# Mutating a minibinder against a DUF5069 protein

The target was the DUF5069 domain-containing protein from Candidatus Saccharibacteria.

Target sequence: MPVLSKTVLANLGINLSDEAFASLSEHFEETLDTRVFDEIAYELSPEQAHELASMRDAGDSEIVQWLQTNVPDFADIVSDEVDILLGEIAENSENIAGNNN

Starting binder sequence: MPLSRRERRRLERREFLKRAMKRYRRLYERFRRRYSDPLEIARELAREAGISPETAALVIAALIAYGYPEGVMKSVVSRFA

Predicted complex (target, then binder):
């Protein structure tokens, strides 16, 4: 539930079309989900991976409980991947010239 | 054994980005207690962190929209379901 809006971003000098803003938001979420999924899959044993895959029809709370048991650092993984992705976005914003690094 | 130069640089960059964002979060929380105007918060964050006001504004908007782990965890969990 965002507190800042496209109007607030524009007042701060960032002007995005509606399409660009929606595309950025969608790309962010898809990229984040993919990175977190990949990181978790890397930590799972083959047995755990099969167990999780078999929970496709489970409710959200059952999946959360499974993750808390089997991937106790899940919240930290999510937090870290959010920070890395946001940091990349900030770095891209700073890289106006695109050539110092 | 040492990683390749490219792989070592990638890992160092990831750690740098995590530290930078953790610092941006702390600065944001500090300044939002002193300022109510997002523009003032962005300018103070930019000055303290050494980044442009545009980048600080983007960071602030993203922290508000996507900085709640519970909402992000729900989205990720739905990918497994």
């Amino acid at each position: 539930m965002p507190v800042l809006s496209k109007t607030v971003l524009a007042n701060l000098g960032i002007n995005l079309s509606d399409e660009a803003f929606a595309s950025l938001s969608e790309h962010f979420e898809e990229t984040l989900d993919t990175r977190v999924f990949d990181e978790i899959a890397y930590e799972l044993s083959p047995e755990q991976a099969h167990e999780l895959a078999s929970m496709r029809d489970a409710g959200d709370s059952e999946i959360v409980q499974w993750l808390q048991t089997n991937v106790p650092d899940f919240a930290d993984i999510v937090s870290d991947e959010v920070d890395i992705l946001l940091g990349e976005i900030a770095e891209n914003s700073e890289n106006i010239a695109g050539n110092n690094n | 054994m040492p990683l390749s130069r490219r792989e070592r640089r990638r890992l160092e960059r990831r750690e740098f980005l995590k530290r930078a964002m953790k610092r941006y979060r702390r600065l944001y929380e500090r300044f939002r207690r002193r300022y109510s105007d997002p523009l003032e918060i962005a300018r103070e964050l930019a000055r303290e962190a050494g980044i442009s006001p545009e980048t600080a504004a983007l960071v602030i908007a993203a922290l508000i929209a996507y900085g709640y782990p519970e909402g992000v965890m729900k989205s990720v969990v739905s990918r497994f379901a």

Every structure and every effect on binding described here was predicted by computation, not measured.

Step 1. Ala81Leu was far inferior to the starting design by the score. The alanine, at the binder's C-terminus, had only grazed target Arg56, Ala58 and Ile63. The leucine variant could not be placed on the target with confidence, so its contacts offered no explanation. The starting design remained the incumbent.

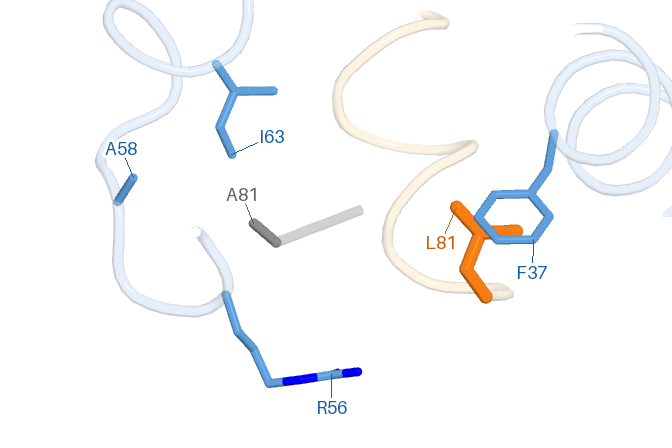
Ala81Leu laid onto the earlier pose, with the old side chain in gray, the new one in orange, and target Phe37, Arg56, Ala58 and Ile63 in blue. These views use one predicted model apiece and draw its polar contacts as dashes; the text goes by what most predictions agree on, which may be fewer bonds.

Step 2. By the score, Tyr66His was much inferior to the incumbent. From the binder's third helix, the tyrosine had hydrogen-bonded to target Ser25 and rested against Phe28 and Glu29. No reliable pose emerged with histidine, whose smaller, more polar ring may have covered that surface poorly.

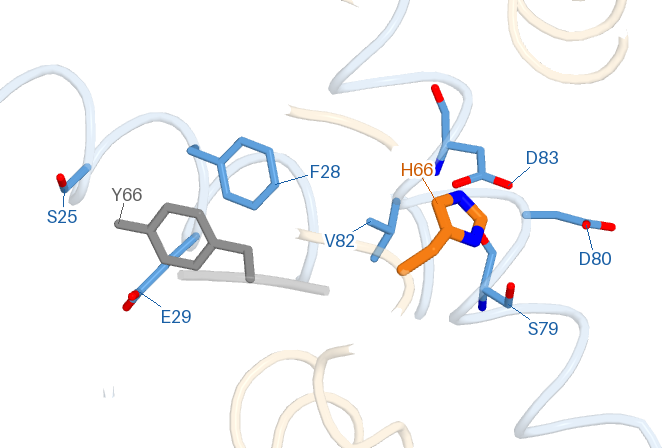
Tyr66His laid onto the earlier pose, with target residues including Ser25, Phe28 and Glu29.

Step 3. Lys18Arg left the score about level and was not kept. In the first helix, either side chain lay against target Asp80 and Ile84 and formed a salt bridge with Asp80, although binder Leu17 lost its contact with target Ile84 in the variant. A long, positively charged side chain of either kind apparently served here.

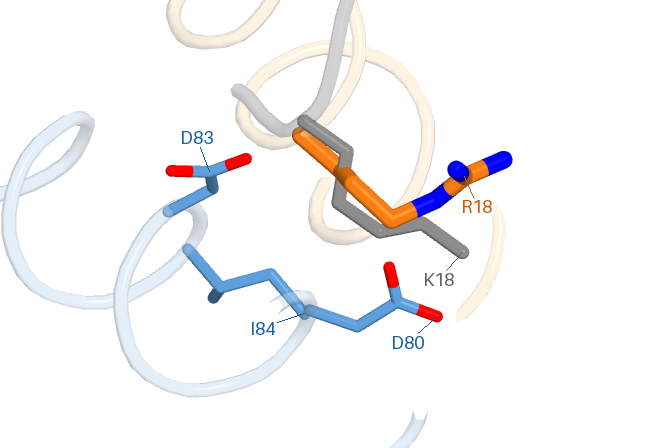
Lys18Arg beside target Asp80, Asp83 and Ile84.

Step 4. Ala62Phe was superior by the score and became the incumbent. In the third helix, alanine had reached only target Leu86, whereas phenylalanine also met Leu4, Leu24, Phe28 and Ile89. The ring probably filled a hydrophobic pocket that a methyl group had left largely empty. Elsewhere, binder Arg14 gained a salt bridge with target Glu39, and binder Ala57 and Ala65 came against target Ile14 and Val3, respectively.

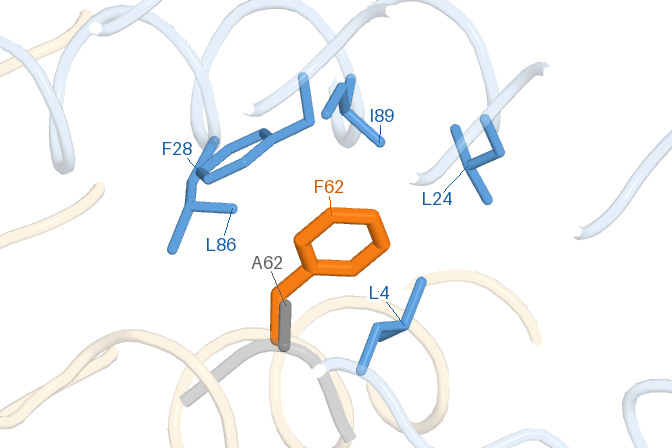
Ala62Phe among target Leu4, Leu24, Phe28, Leu86 and Ile89.

Step 5. Leu63Pro proved greatly inferior by the score and was discarded. The leucine, in the third helix, had leaned on target Leu86; proline merely brushed target Pro2, and the pose moved. Binder Val72 and Met73 gained contacts, but binder Thr55, Leu58 and Ala65 lost their packing against target Ser93, Ile14 and Val3, respectively. Proline lacks the backbone hydrogen-bond donor that a helix relies on, so it may have distorted this whole segment.

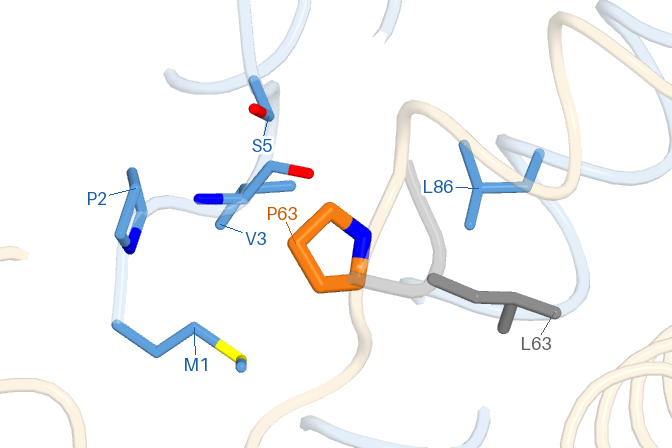
Leu63Pro with target Met1, Pro2, Val3, Ser5 and Leu86.

Step 6. With Met73Ile, the design was far inferior by the score, and the incumbent stood. Methionine had extended from the fourth helix to target Phe74, Ala75 and Val78, but the variant had no trustworthy placement. Both residues are hydrophobic, which suggested a problem of shape: isoleucine branches close to the backbone and lacks methionine's flexible reach.

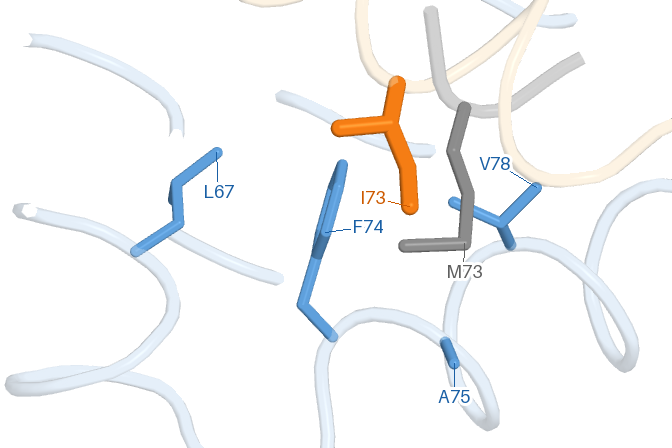
Met73Ile laid onto the earlier pose, near target Leu67, Phe74, Ala75 and Val78.

Step 7. Leu58Val gave a design much inferior by the score. The third-helix leucine had been in contact with target Ile14, and with valine the bound arrangement became uncertain. Valine is shorter and less favorable in a helix, and either property could have contributed. Leucine was retained.

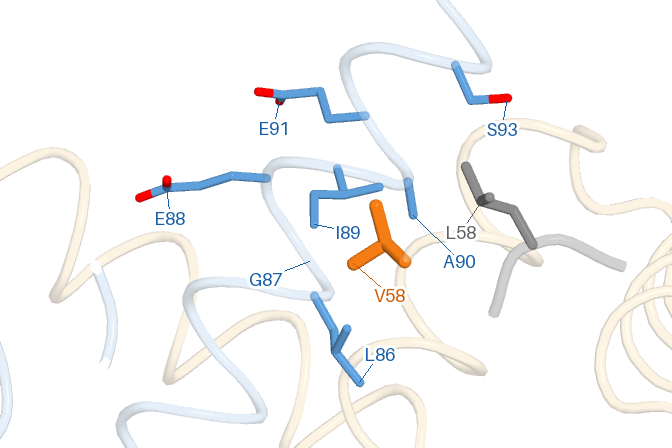
Leu58Val laid onto the earlier pose, with target residues including Leu86, Ile89, Ala90 and Ser93.

Step 8. The score placed Arg14Met as far inferior, and it was dropped. From the first helix, arginine had formed salt bridges with target Glu39 and Glu81 while lying against Ile84. The variant yielded no dependable pose. Methionine offers a long side chain without a charge, so the loss of pairing with the glutamates was a likely cause.

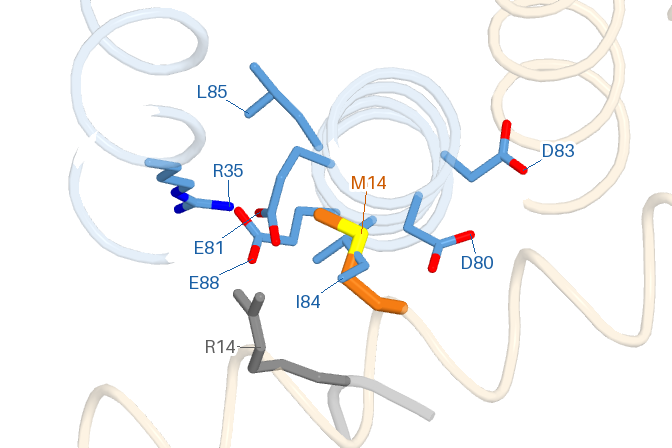
Arg14Met laid onto the earlier pose, with target residues including Arg35, Glu81 and Ile84.

Step 9. Leu17Lys was inferior by a wide margin in the score and was not adopted. Leucine, in the first helix, had covered target Ile84, Gly87 and Glu88. Of these, lysine kept only Glu88, while adding a salt bridge to target Glu91. Binder Lys18 and Met21 also lost contact with target Ile84 and Gly87, respectively. The new charge pair apparently could not make up for the lost nonpolar packing.

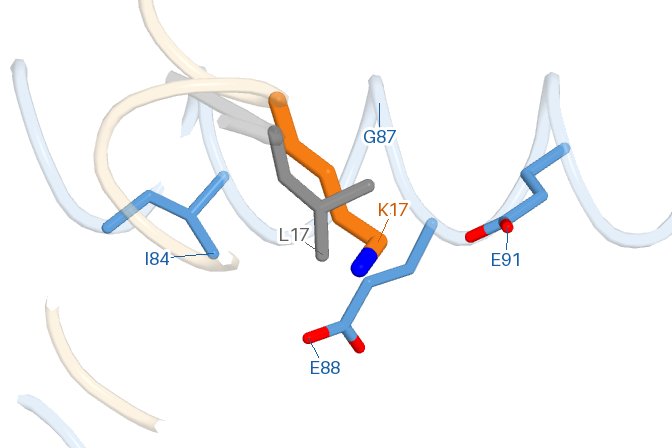
Leu17Lys beside target Ile84, Gly87, Glu88 and Glu91.

Step 10. Ile60Lys came out far inferior by the score, leaving the incumbent in place. Isoleucine in the third helix had sat against target Leu12, and the lysine variant could not be positioned reliably. Removing water from a charged group is costly, which may be why lysine was unsuited to this hydrophobic contact.

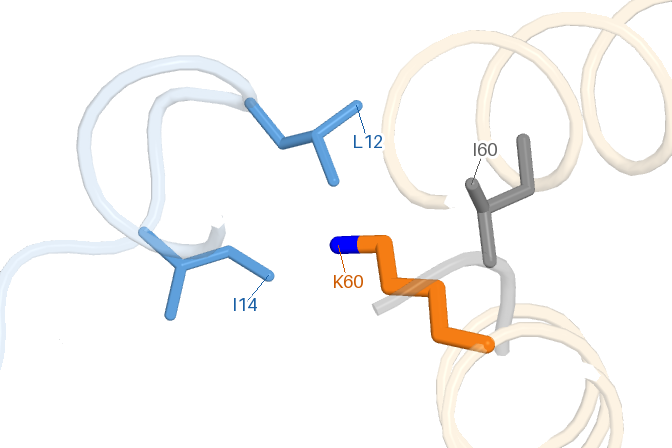
Ile60Lys laid onto the earlier pose, near target Leu12 and Ile14.

Step 11. Leu39Trp was roughly equal to the incumbent by the score and was not carried forward. Both side chains reached from the second helix to target Leu12, while binder Ala65 lost its contact with target Val3 in the variant. The large indole ring found no additional partner, so its bulk seemed to be tolerated without being useful.

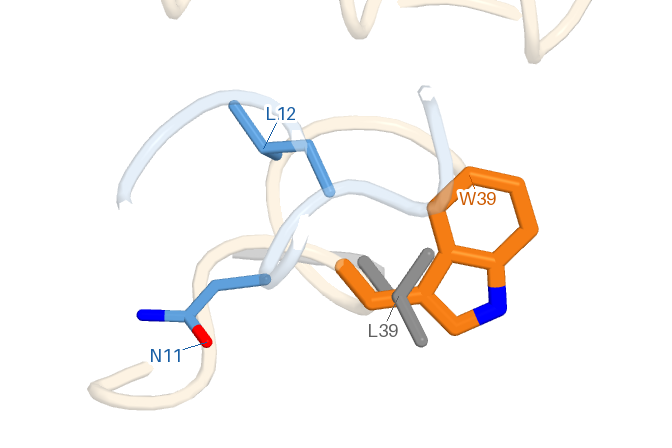
Leu39Trp next to target Asn11 and Leu12.

Step 12. Judged by the score, Arg25Met was greatly inferior, so arginine stayed. In the first helix, it had both rested against target Asp83 and formed a salt bridge with it. With methionine there was no convincing pose, plausibly because a neutral side chain could not complement this acidic part of the target.

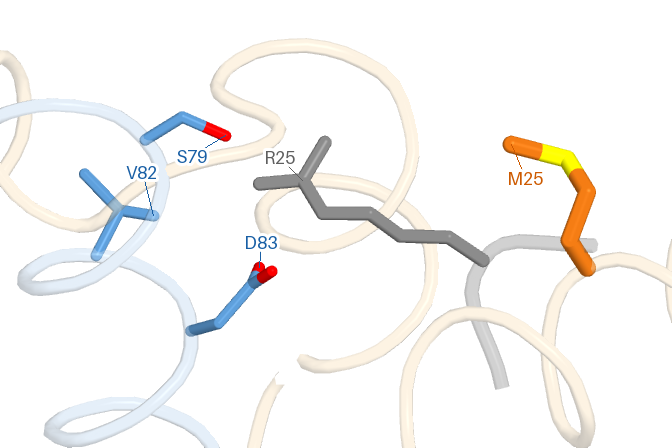
Arg25Met laid onto the earlier pose, near target Ser79, Val82 and Asp83.

Step 13. Ile60Val was superior by the score, making Ala62Phe + Ile60Val the incumbent. Valine preserved isoleucine's contact with target Leu12. Further along the third helix, binder Tyr66 gained a contact with target Pro2, and binder Ala65 lost its contact with target Val3. The smaller hydrophobic side chain may have let the helix settle differently, but these contacts did not clearly explain the gain.

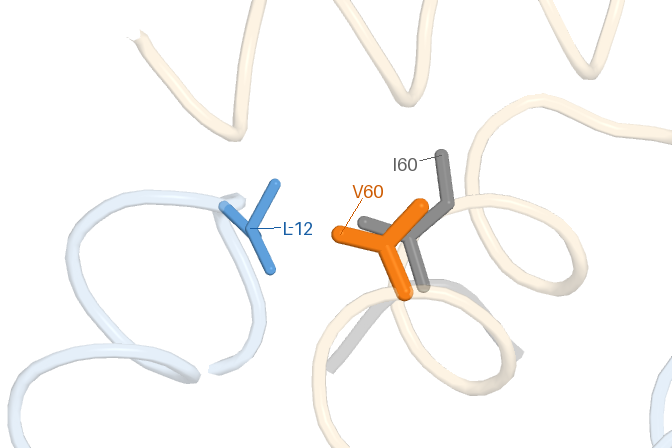
Ile60Val against target Leu12.

Step 14. Tyr66Phe scored about the same as the incumbent, and tyrosine was kept. By this stage, tyrosine touched target Pro2, Val3, Leu4, Phe28 and Glu29, with hydrogen bonds to Glu29 and the Leu4 backbone. Phenylalanine gave up those bonds and lay against target Pro2, Phe28, Glu29, Leu32 and Val82, while binder Val72, Ser75 and Val76 gained contacts. Taken with the histidine result in step 2, this suggested that a large, mostly nonpolar ring mattered more than the hydroxyl.

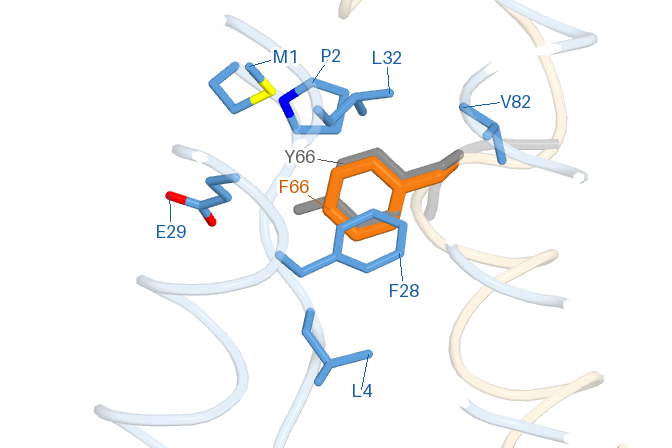
Tyr66Phe among target residues including Pro2, Leu4, Phe28, Glu29, Leu32 and Val82.

Step 15. Glu54Lys made no appreciable difference to the score and was set aside. In the third helix, glutamate and lysine alike only skimmed target Ile14 and Ser93. The position was probably too peripheral for even a reversal of charge to matter.

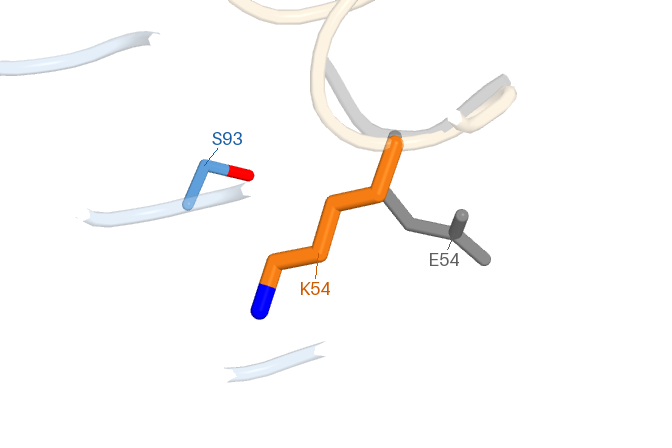
Glu54Lys near target Ser93.

Step 16. Leu63Val was inferior by the score, and the incumbent held. Leucine had reached target Leu86, whereas valine made no consistent contact with the target. Binder Leu39 also lost touch with target Leu12, although binder Lys22 gained a salt bridge to target Asp83 and binder Val76 met target Phe74. As with proline, losing the contact with target Leu86 probably hurt; the smaller penalty here fitted valine being less disruptive to a helix.

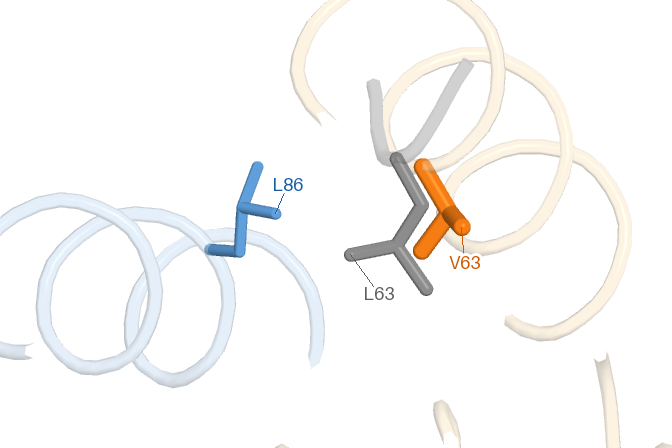
Leu63Val beside target Leu86.

Step 17. Ala81Leu, now made on Ala62Phe + Ile60Val, was superior by the score and became the incumbent. The terminal alanine had scarcely reached target Asp60, but leucine settled against target Phe37 and Ile63, plausibly extending the hydrophobic interface. Binder Ala65, Tyr66 and Val72 also gained contacts with target Val3, Val82 and Pro2, respectively. The same mutation had been far inferior in step 1, so its effect depended on the rest of the binder. The intervening mutations may have steadied the pose enough for leucine to help, though no variant showed whether one or both were needed.

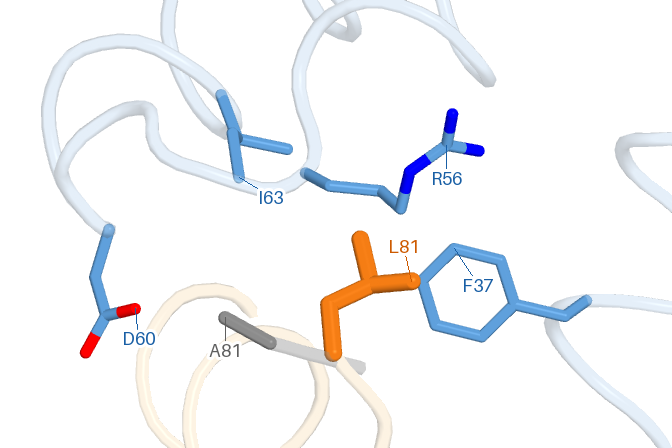
Ala81Leu with target Phe37, Arg56, Asp60 and Ile63.

The best design overall was Ile60Val + Ala62Phe + Ala81Leu, which was far superior to the start by the score and had a confidently predicted interface.

Final binder sequence: MPLSRRERRRLERREFLKRAMKRYRRLYERFRRRYSDPLEIARELAREAGISPETAALVVAFLIAYGYPEGVMKSVVSRFL

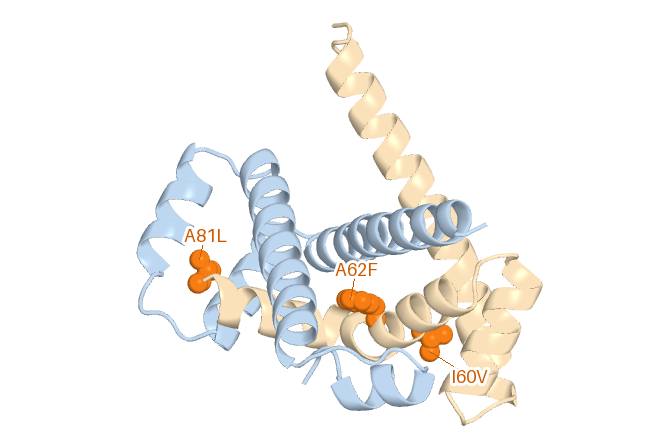
The whole final complex, with the target in pale blue, the binder in pale orange, and the side chains from Ile60Val + Ala62Phe + Ala81Leu as orange spheres.

Against this target, the predictions favored hydrophobic side chains of well-matched size along the binder's third helix: phenylalanine at 62 for the pocket lined by target Leu4, Leu24, Phe28, Leu86 and Ile89, leucine at 58 and 63, valine at 60, and tyrosine or phenylalanine at 66. Toward the C-terminus, they favored flexible methionine at 73 and, with binder Phe62 and Val60 present, leucine at 81 against target Phe37 and Ile63.

Along the binder's first helix, they favored positive charges facing the target's acids: arginine at 14 for Glu39 and Glu81, lysine or arginine at 18 for Asp80, and arginine at 25 for Asp83. Amid these charges, binder position 17 did better with nonpolar leucine.

Extra bulk at binder position 39 and a reversed charge at 54 brought no predicted benefit. The predictions favored avoiding neutral methionine at 14 and 25, lysine at 17 and 60, histidine at 66, proline at 63, and shorter, beta-branched replacements at 58, 63 and 73.